Binder edits against indolepyruvate oxidoreductase subunit IorB

The target, IorB, has this sequence: MQTVNILITGVGGQGTILAGRILAKCALEAGFDVKSNELHGMAQRGGSVTCHVRFGDKVFSPMIPAGEADFMLAMEELEALRYLSHMKKRAFIVMNNRNITPTGLENKPDAYPKEIQKKIEELHFKIKAFDAQKIAQECGSIKIENMVLLGALSKQLPIKEEIWQNVIKSSVPPKTIDINLAAFAKGRES

The starting minibinder has this one: GKELTIEELLETYDEAEEIIKEVFSDLAKENGLSEEEYERLMEEFLEEMYADFEASLEARENQ

Co-folded model of the target and the binder:
Amino acid sequence: MQTVNILITGVGGQGTILAGRILAKCALEAGFDVKSNELHGMAQRGGSVTCHVRFGDKVFSPMIPAGEADFMLAMEELEALRYLSHMKKRAFIVMNNRNITPTGLENKPDAYPKEIQKKIEELHFKIKAFDAQKIAQECGSIKIENMVLLGALSKQLPIKEEIWQNVIKSSVPPKTIDINLAAFAKGRES
Amino acid sequence: GKELTIEELLETYDEAEEIIKEVFSDLAKENGLSEEEYERLMEEFLEEMYADFEASLEARENQ
Repeated sequence: MQTVNILITGVGGQGTILAGRILAKCALEAGFDVKSNELHGMAQRGGSVTCHVRFGDKVFSPMIPAGEADFMLAMEELEALRYLSHMKKRAFIVMNNRNITPTGLENKPDAYPKEIQKKIEELHFKIKAFDAQKIAQECGSIKIENMVLLGALSKQLPIKEEIWQNVIKSSVPPKTIDINLAAFAKGRES
Repeated sequence: GKELTIEELLETYDEAEEIIKEVFSDLAKENGLSEEEYERLMEEFLEEMYADFEASLEARENQ
């Protein structure tokens, strides 16, 4: 099996690292060779966070080579833009319609660039974009938006739903298992 | 698929950079940012983007 390369992007506090760890563990449980890496942005006080997750018959390094990412799971819209150059020309992007004001605009807390989704859609990527935070809130907490996004991505990957469910159960706080599984299921429907 | 050339990789980078410049320029106009404030935001965003892209190029060369 050819290596599948997934780039997960976001900012601090969005559950990017947990999403990456769940994905990697699911691929391992599915019987693949897996490598991953967790990176924080250079200019940081809680800014950019990325996870590289690679799985297949044999994976030689944890970093996705330039232009070879098959999927992006973007927790935040500007972070999707920042990492487009990592993607294959026809890569699939799952994007959360989440807008976190850029660092450096402390006195303008509502400032955020507009039309990012539309401009990405005008390029050669396949994109599924939606408000995962709204869905997560309907499931009981805005903090589980990462599970909604994982649900949407999971439909594109060769990993059985049962594996996802079992790994989620073992990876989240016990009191939150039901809402995380509900969020994941809603993501698969989106 | 076939391995992409460095020129093909740079094409996507240039497309993303063009979008970023456009959306930040509109943001600057809408919020009354000075030219200096706009340039600082753009330089900071693009510098981090370039650093991450360069790391991904190194990963490509090491395979």

Every structure and every effect on binding here is computed by a model, not measured.

Step 1. We begin with F53V, and the predicted hold on the target is looser. F53, in the binder's second helix, lies against target S85, whereas valine only grazes S85 and H86. Hydrogen bonds rearrange elsewhere, but the likely cost is the surface that the large ring covered. The starting design remains our reference.

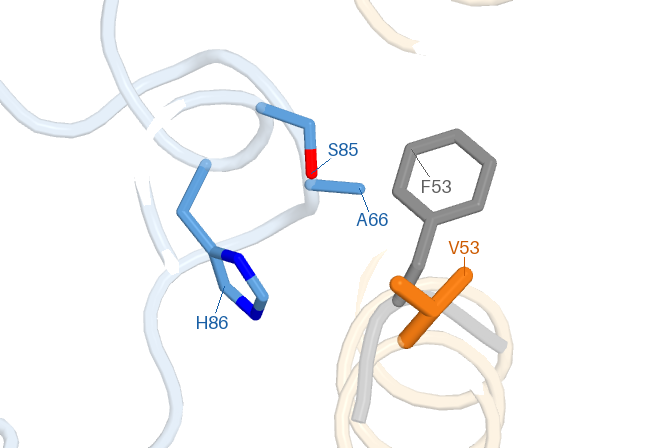
F53V near target A66, S85 and H86, with the old side chain gray, the new one orange and target residues blue. Here and below, any dashes link polar atoms that lie close in one sampled model; the text follows the consensus of the predictions, so the two can differ.

Step 2. E11Y is worth a look, because it is predicted to impair binding. Neither glutamate nor tyrosine makes a steady contact with the target from this spot in the first helix, so the contacts don't explain the loss. We keep E11.

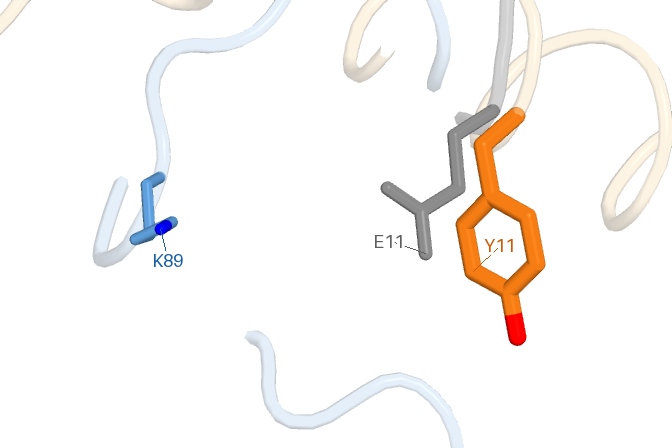
E11Y, shown with target K89.

Step 3. The Q63A edit is expected to leave affinity about where it was. The binder's final glutamine rests on target P65, which alanine hardly reaches. That contact at the tail seems to count for little, and the reference is unchanged.

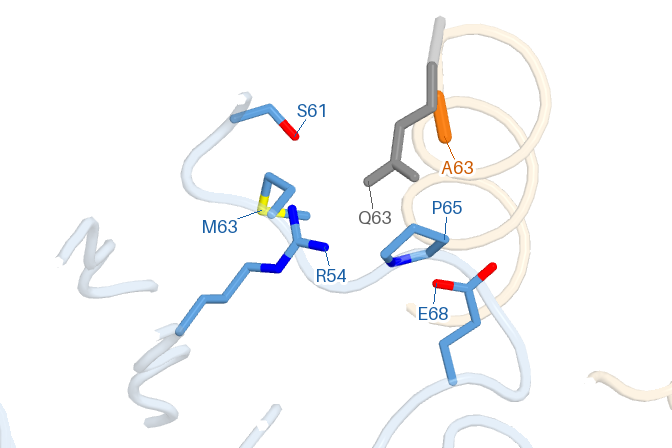
Q63A near target M63, P65 and E68.

Step 4. For E11Q, the model expects binding to hold. Glutamine, like glutamate, stays clear of the target. Since removing the charge is tolerated, charge loss alone is unlikely to explain the earlier tyrosine result. E11 stays.

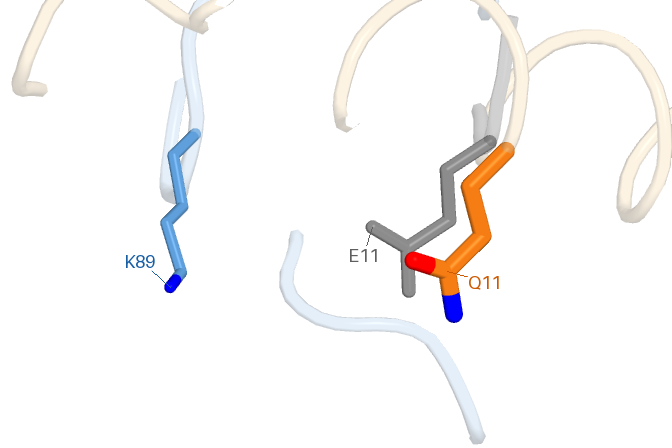
E11Q, shown with target K89.

Step 5. Now we make E48S, and the predicted hold is tighter. In the second helix, E48 leans on target G41 and R82 without forming a salt bridge. Serine sits against target A43 and hydrogen-bonds to R82, while binder F45 loses its backbone hydrogen bond to that arginine. A short polar side chain apparently fits this spot better than a long acidic one. This becomes the reference.

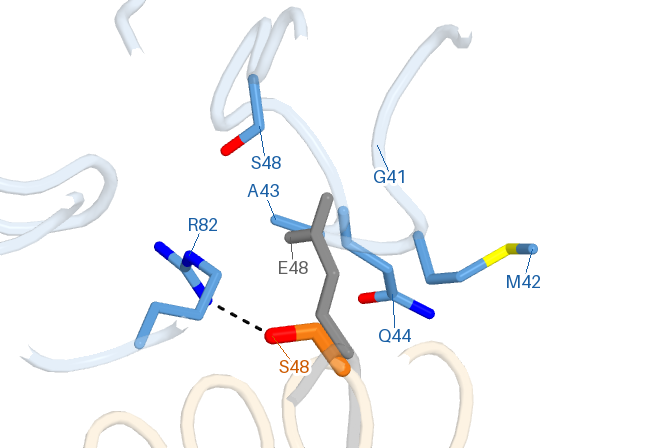
E48S among target G41, M42, A43 and R82.

Step 6. A55K comes next, and it doesn't appreciably move predicted binding. Alanine here in the second helix has no steady partner, and lysine merely brushes target M42. Binder Q63 gains a hydrogen bond to target E68, with no evident benefit. We keep A55.

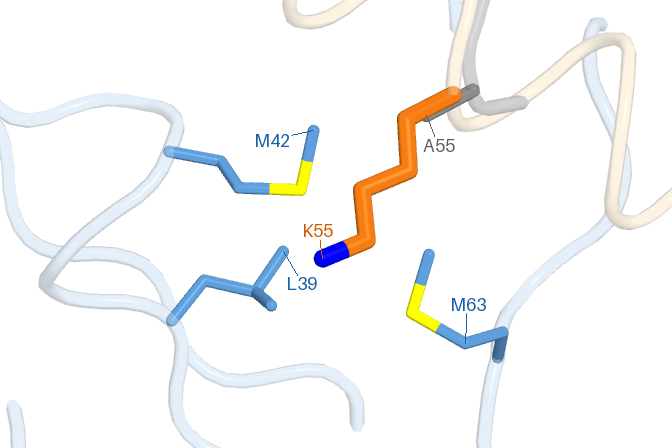
A55K near target L39, M42 and M63.

Step 7. Together, G1W/K2Q/S56I severely compromise predicted affinity. The model cannot place this variant reliably, so we have only the old contacts. At the binder's N-terminus, G1 skims target K88 and K2 has no steady partner. S56, in the second helix, nestles against target A66 and H86, with a backbone-to-backbone hydrogen bond to A66. A branched isoleucine might crowd that spot, but we cannot separate the edits. All are dropped.

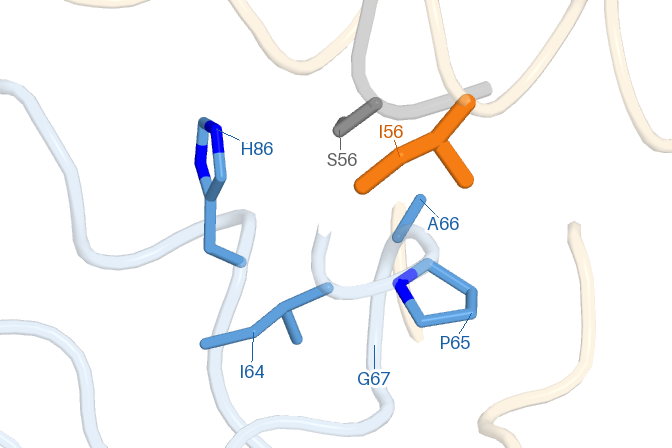
S56I near target P65, A66 and H86, with the variant laid onto the earlier design's pose.

Step 8. For E30D/R40S/S56I, the model expects binding to fall sharply. In the first helix, D30 keeps the salt bridge to target K114 but loses glutamate's packing there. In the second, S40 gives up arginine's faint touch on target G104. I56 still meets target A66, but the backbone hydrogen bond and the H86 contact are gone. S56I is shared with the previous step, making it a suspect, though it is never tested alone. The reference stands.

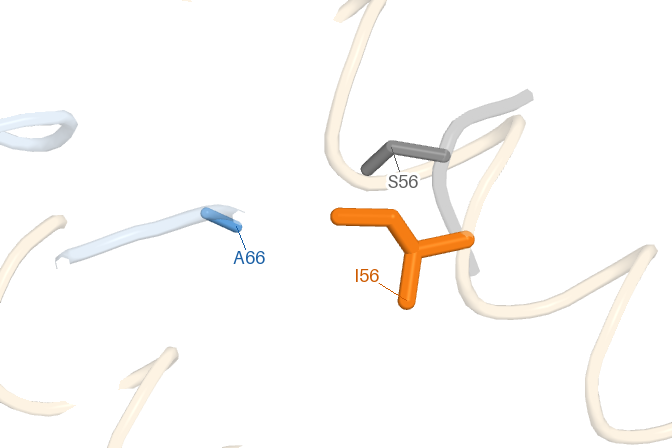
S56I beside target A66, with the old binder laid onto the new pose.

Step 9. We try I20M/D52Y/L57M, and the predicted hold is far looser, with no trustworthy pose to inspect. In the reference, I20 in the first helix meets target L81. In the second helix, D52 hydrogen-bonds to target Y83 and L57 covers target A66. Each edit disturbs an existing contact, and tyrosine adds considerable bulk, so any could be responsible. None is kept.

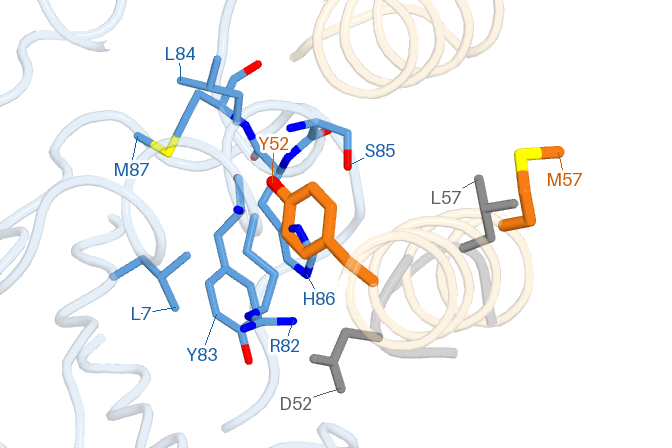
D52Y and L57M near target R82, Y83, S85 and H86, with the variant laid onto the earlier design's pose.

Step 10. E3V/L27M/S56A deserves a look, because it improves predicted binding. Near the binder's N-terminus, valine replaces an acid that sat close to target E68, trading likely repulsion for packing. In the first helix, flexible M27 keeps leucine's contacts with target A111, Y112 and P113 and also reaches L105. A56 preserves serine's contacts, including the backbone hydrogen bond. Elsewhere, binder E37 gains a salt bridge to target K108. No edit can claim the credit alone, and all three enter the reference.

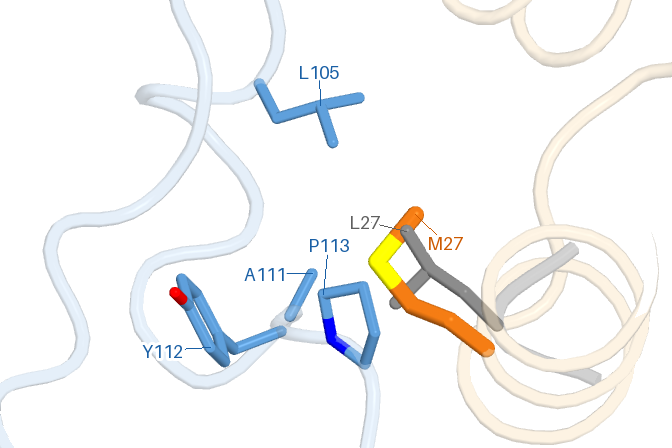
L27M against target L105, A111, Y112 and P113.

Step 11. The T12S edit boosts predicted affinity. In the reference, this first-helix threonine lightly touches target L84, S85, H124 and F125, while serine grazes only L84 and S85. Binder A16 and A56 also lose packing, against target L84 and H86 respectively. These contacts don't account for the gain. We carry S12 forward.

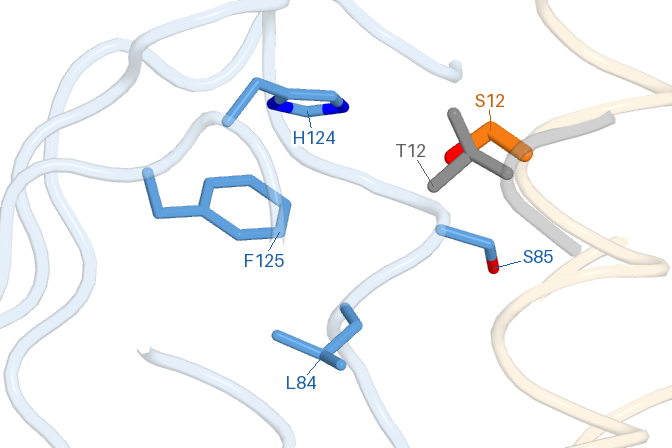
T12S near target L84, S85, H124 and F125.

Step 12. With N31H, the model expects binding to stay level. At the end of the first helix, asparagine touches target A111, and histidine adds D110. Binder S48 meanwhile slips off target A43. The wider contact brings no net advantage, so N31 stays.

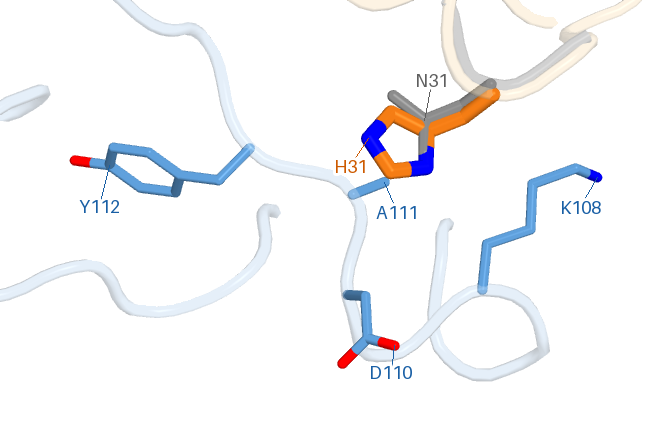
N31H near target K108, D110, A111 and Y112.

Step 13. On to E44W, where the predicted hold is neither tighter nor looser. Glutamate in the second helix has no steady partner. Tryptophan reaches target T103, and binder L41 picks up target P102. Extra contact along this loop is evidently not enough, and we keep E44.

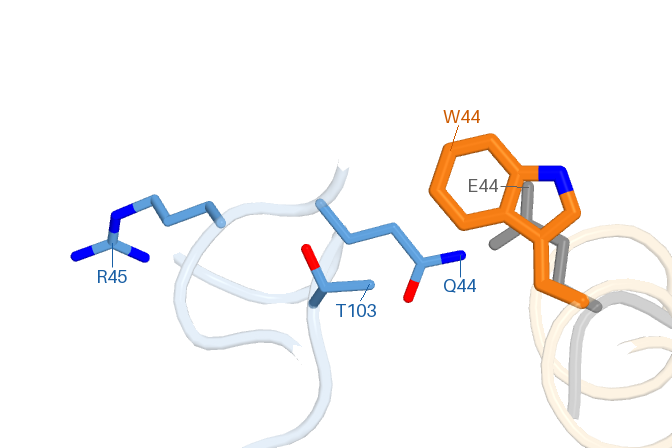
E44W near target Q44, R45 and T103.

Step 14. L41R merits attention, because it is predicted to impair binding heavily. This second-helix leucine lies against target L105. Arginine still touches L105 and adds a hydrogen bond to the target's G104 backbone, but binder L33 loses L105 and binder S48 loses target A43. Putting a charge into a hydrophobic cluster probably costs much more than the hydrogen bond returns. L41 stays.

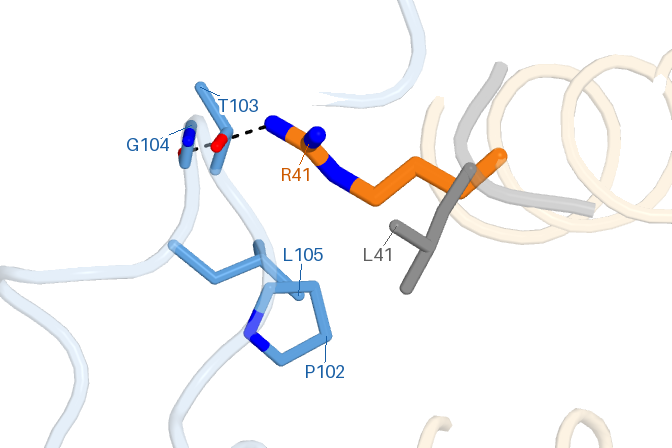
L41R beside target P102, T103, G104 and L105.

Step 15. The G1S edit leaves predicted affinity roughly intact. The binder's first residue goes from skimming target K88 and K89 to having no steady contact. Binder S48 again loses target A43, so that contact appears dispensable. The reference is unchanged.

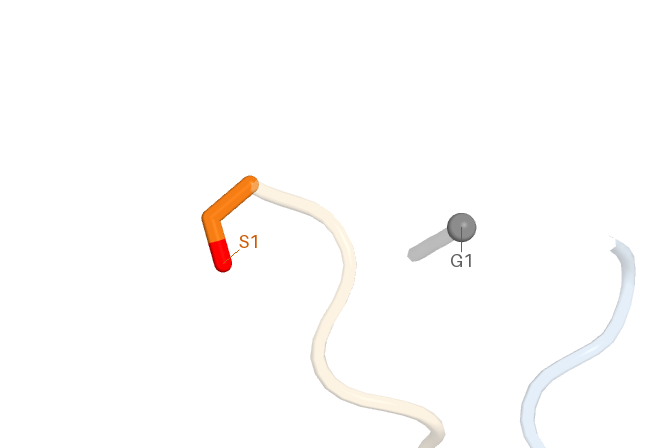
G1S, with the old binder laid onto the new pose and no target residue close enough to draw.

Step 16. For V23T, the model expects binding to fall. Valine in the first helix sits on target P113, whereas threonine meets target K119 instead. The two side chains are similar in shape, which suggests that swapping a methyl for a hydroxyl spoils a nonpolar match with the proline ring. We keep V23.

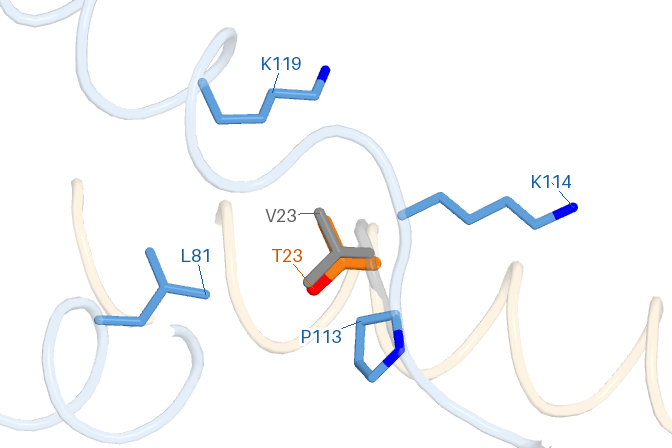
V23T among target L81, P113, K114 and K119.

Step 17. We apply K2R/F45R/A59L, and the predicted hold is looser. Binder R2 turns a glancing touch into packing and a backbone hydrogen bond with target K89, though like charges now sit together. In the second helix, F45R abandons packing against target L78 and R82 and brings a positive charge close to R82. L59 adds target P65 to alanine's contact with M63. F45R looks the likeliest culprit, but it is not isolated. None is retained.

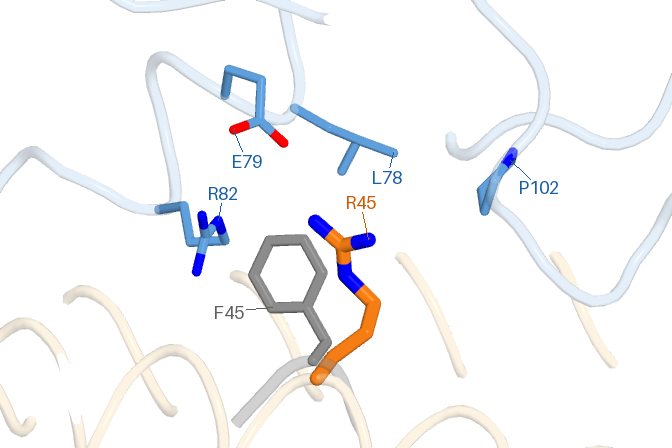
F45R near target L78, E79, R82 and P102.

Step 18. Consider E30L, which is predicted to impair binding. Glutamate in the first helix forms a salt bridge with target K114. Leucine cannot, and instead settles on target A111, which binder M27 and N31 both lose. New packing elsewhere along the helix seemingly fails to make up for this. E30 stays.

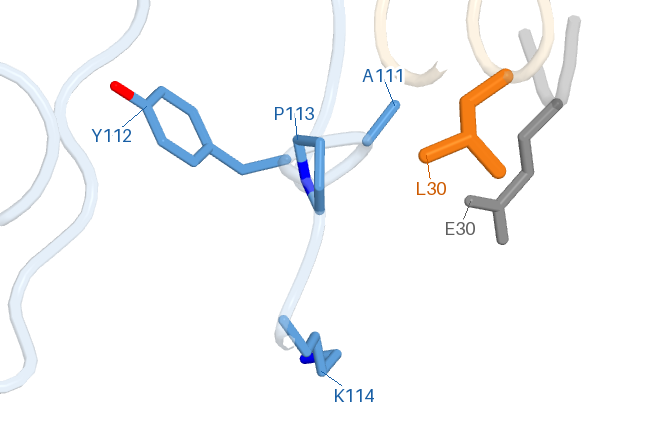
E30L near target A111, Y112, P113 and K114.

The best design is therefore the reference from step 11, carrying E3V/T12S/L27M/E48S/S56A. Its modelled interface is confident, and it is predicted to bind far better than the start.

Its sequence is: GKVLTIEELLESYDEAEEIIKEVFSDMAKENGLSEEEYERLMEEFLESMYADFEAALEARENQ

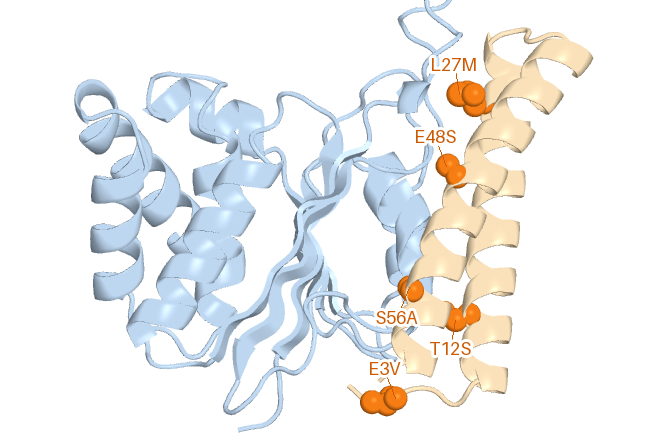
The final complex, with the target pale blue, the binder pale orange and side chains that differ from the start as orange spheres.

So what does this target want? The predictions favor a nonpolar binder face, with I19, I20, V23, F24, M27, L33, L41 and F45 covering target L78, L81, L105 and P113. Single edits support keeping binder positions 23 and 41 hydrophobic, along with a large ring at 53 over target S85. They also favor an acid at binder position 30 facing target K114, a small polar residue at 48 beside target R82, and serine over threonine at 12.

Combined edits give weaker evidence for an uncharged binder residue at 3 near target E68, methionine at 27, and a small side chain at 56, where the backbone meets target A66. Binder D52 and R60 supply hydrogen bonds to target Y83 and A66, though neither is tested alone.

The model disfavors arginine at binder position 41, threonine at 23 and, for unclear reasons, tyrosine at 11, and it casts suspicion on arginine at 45 and isoleucine at 56. Simply reaching more of the target from positions 31, 44 or 55 brings no predicted gain.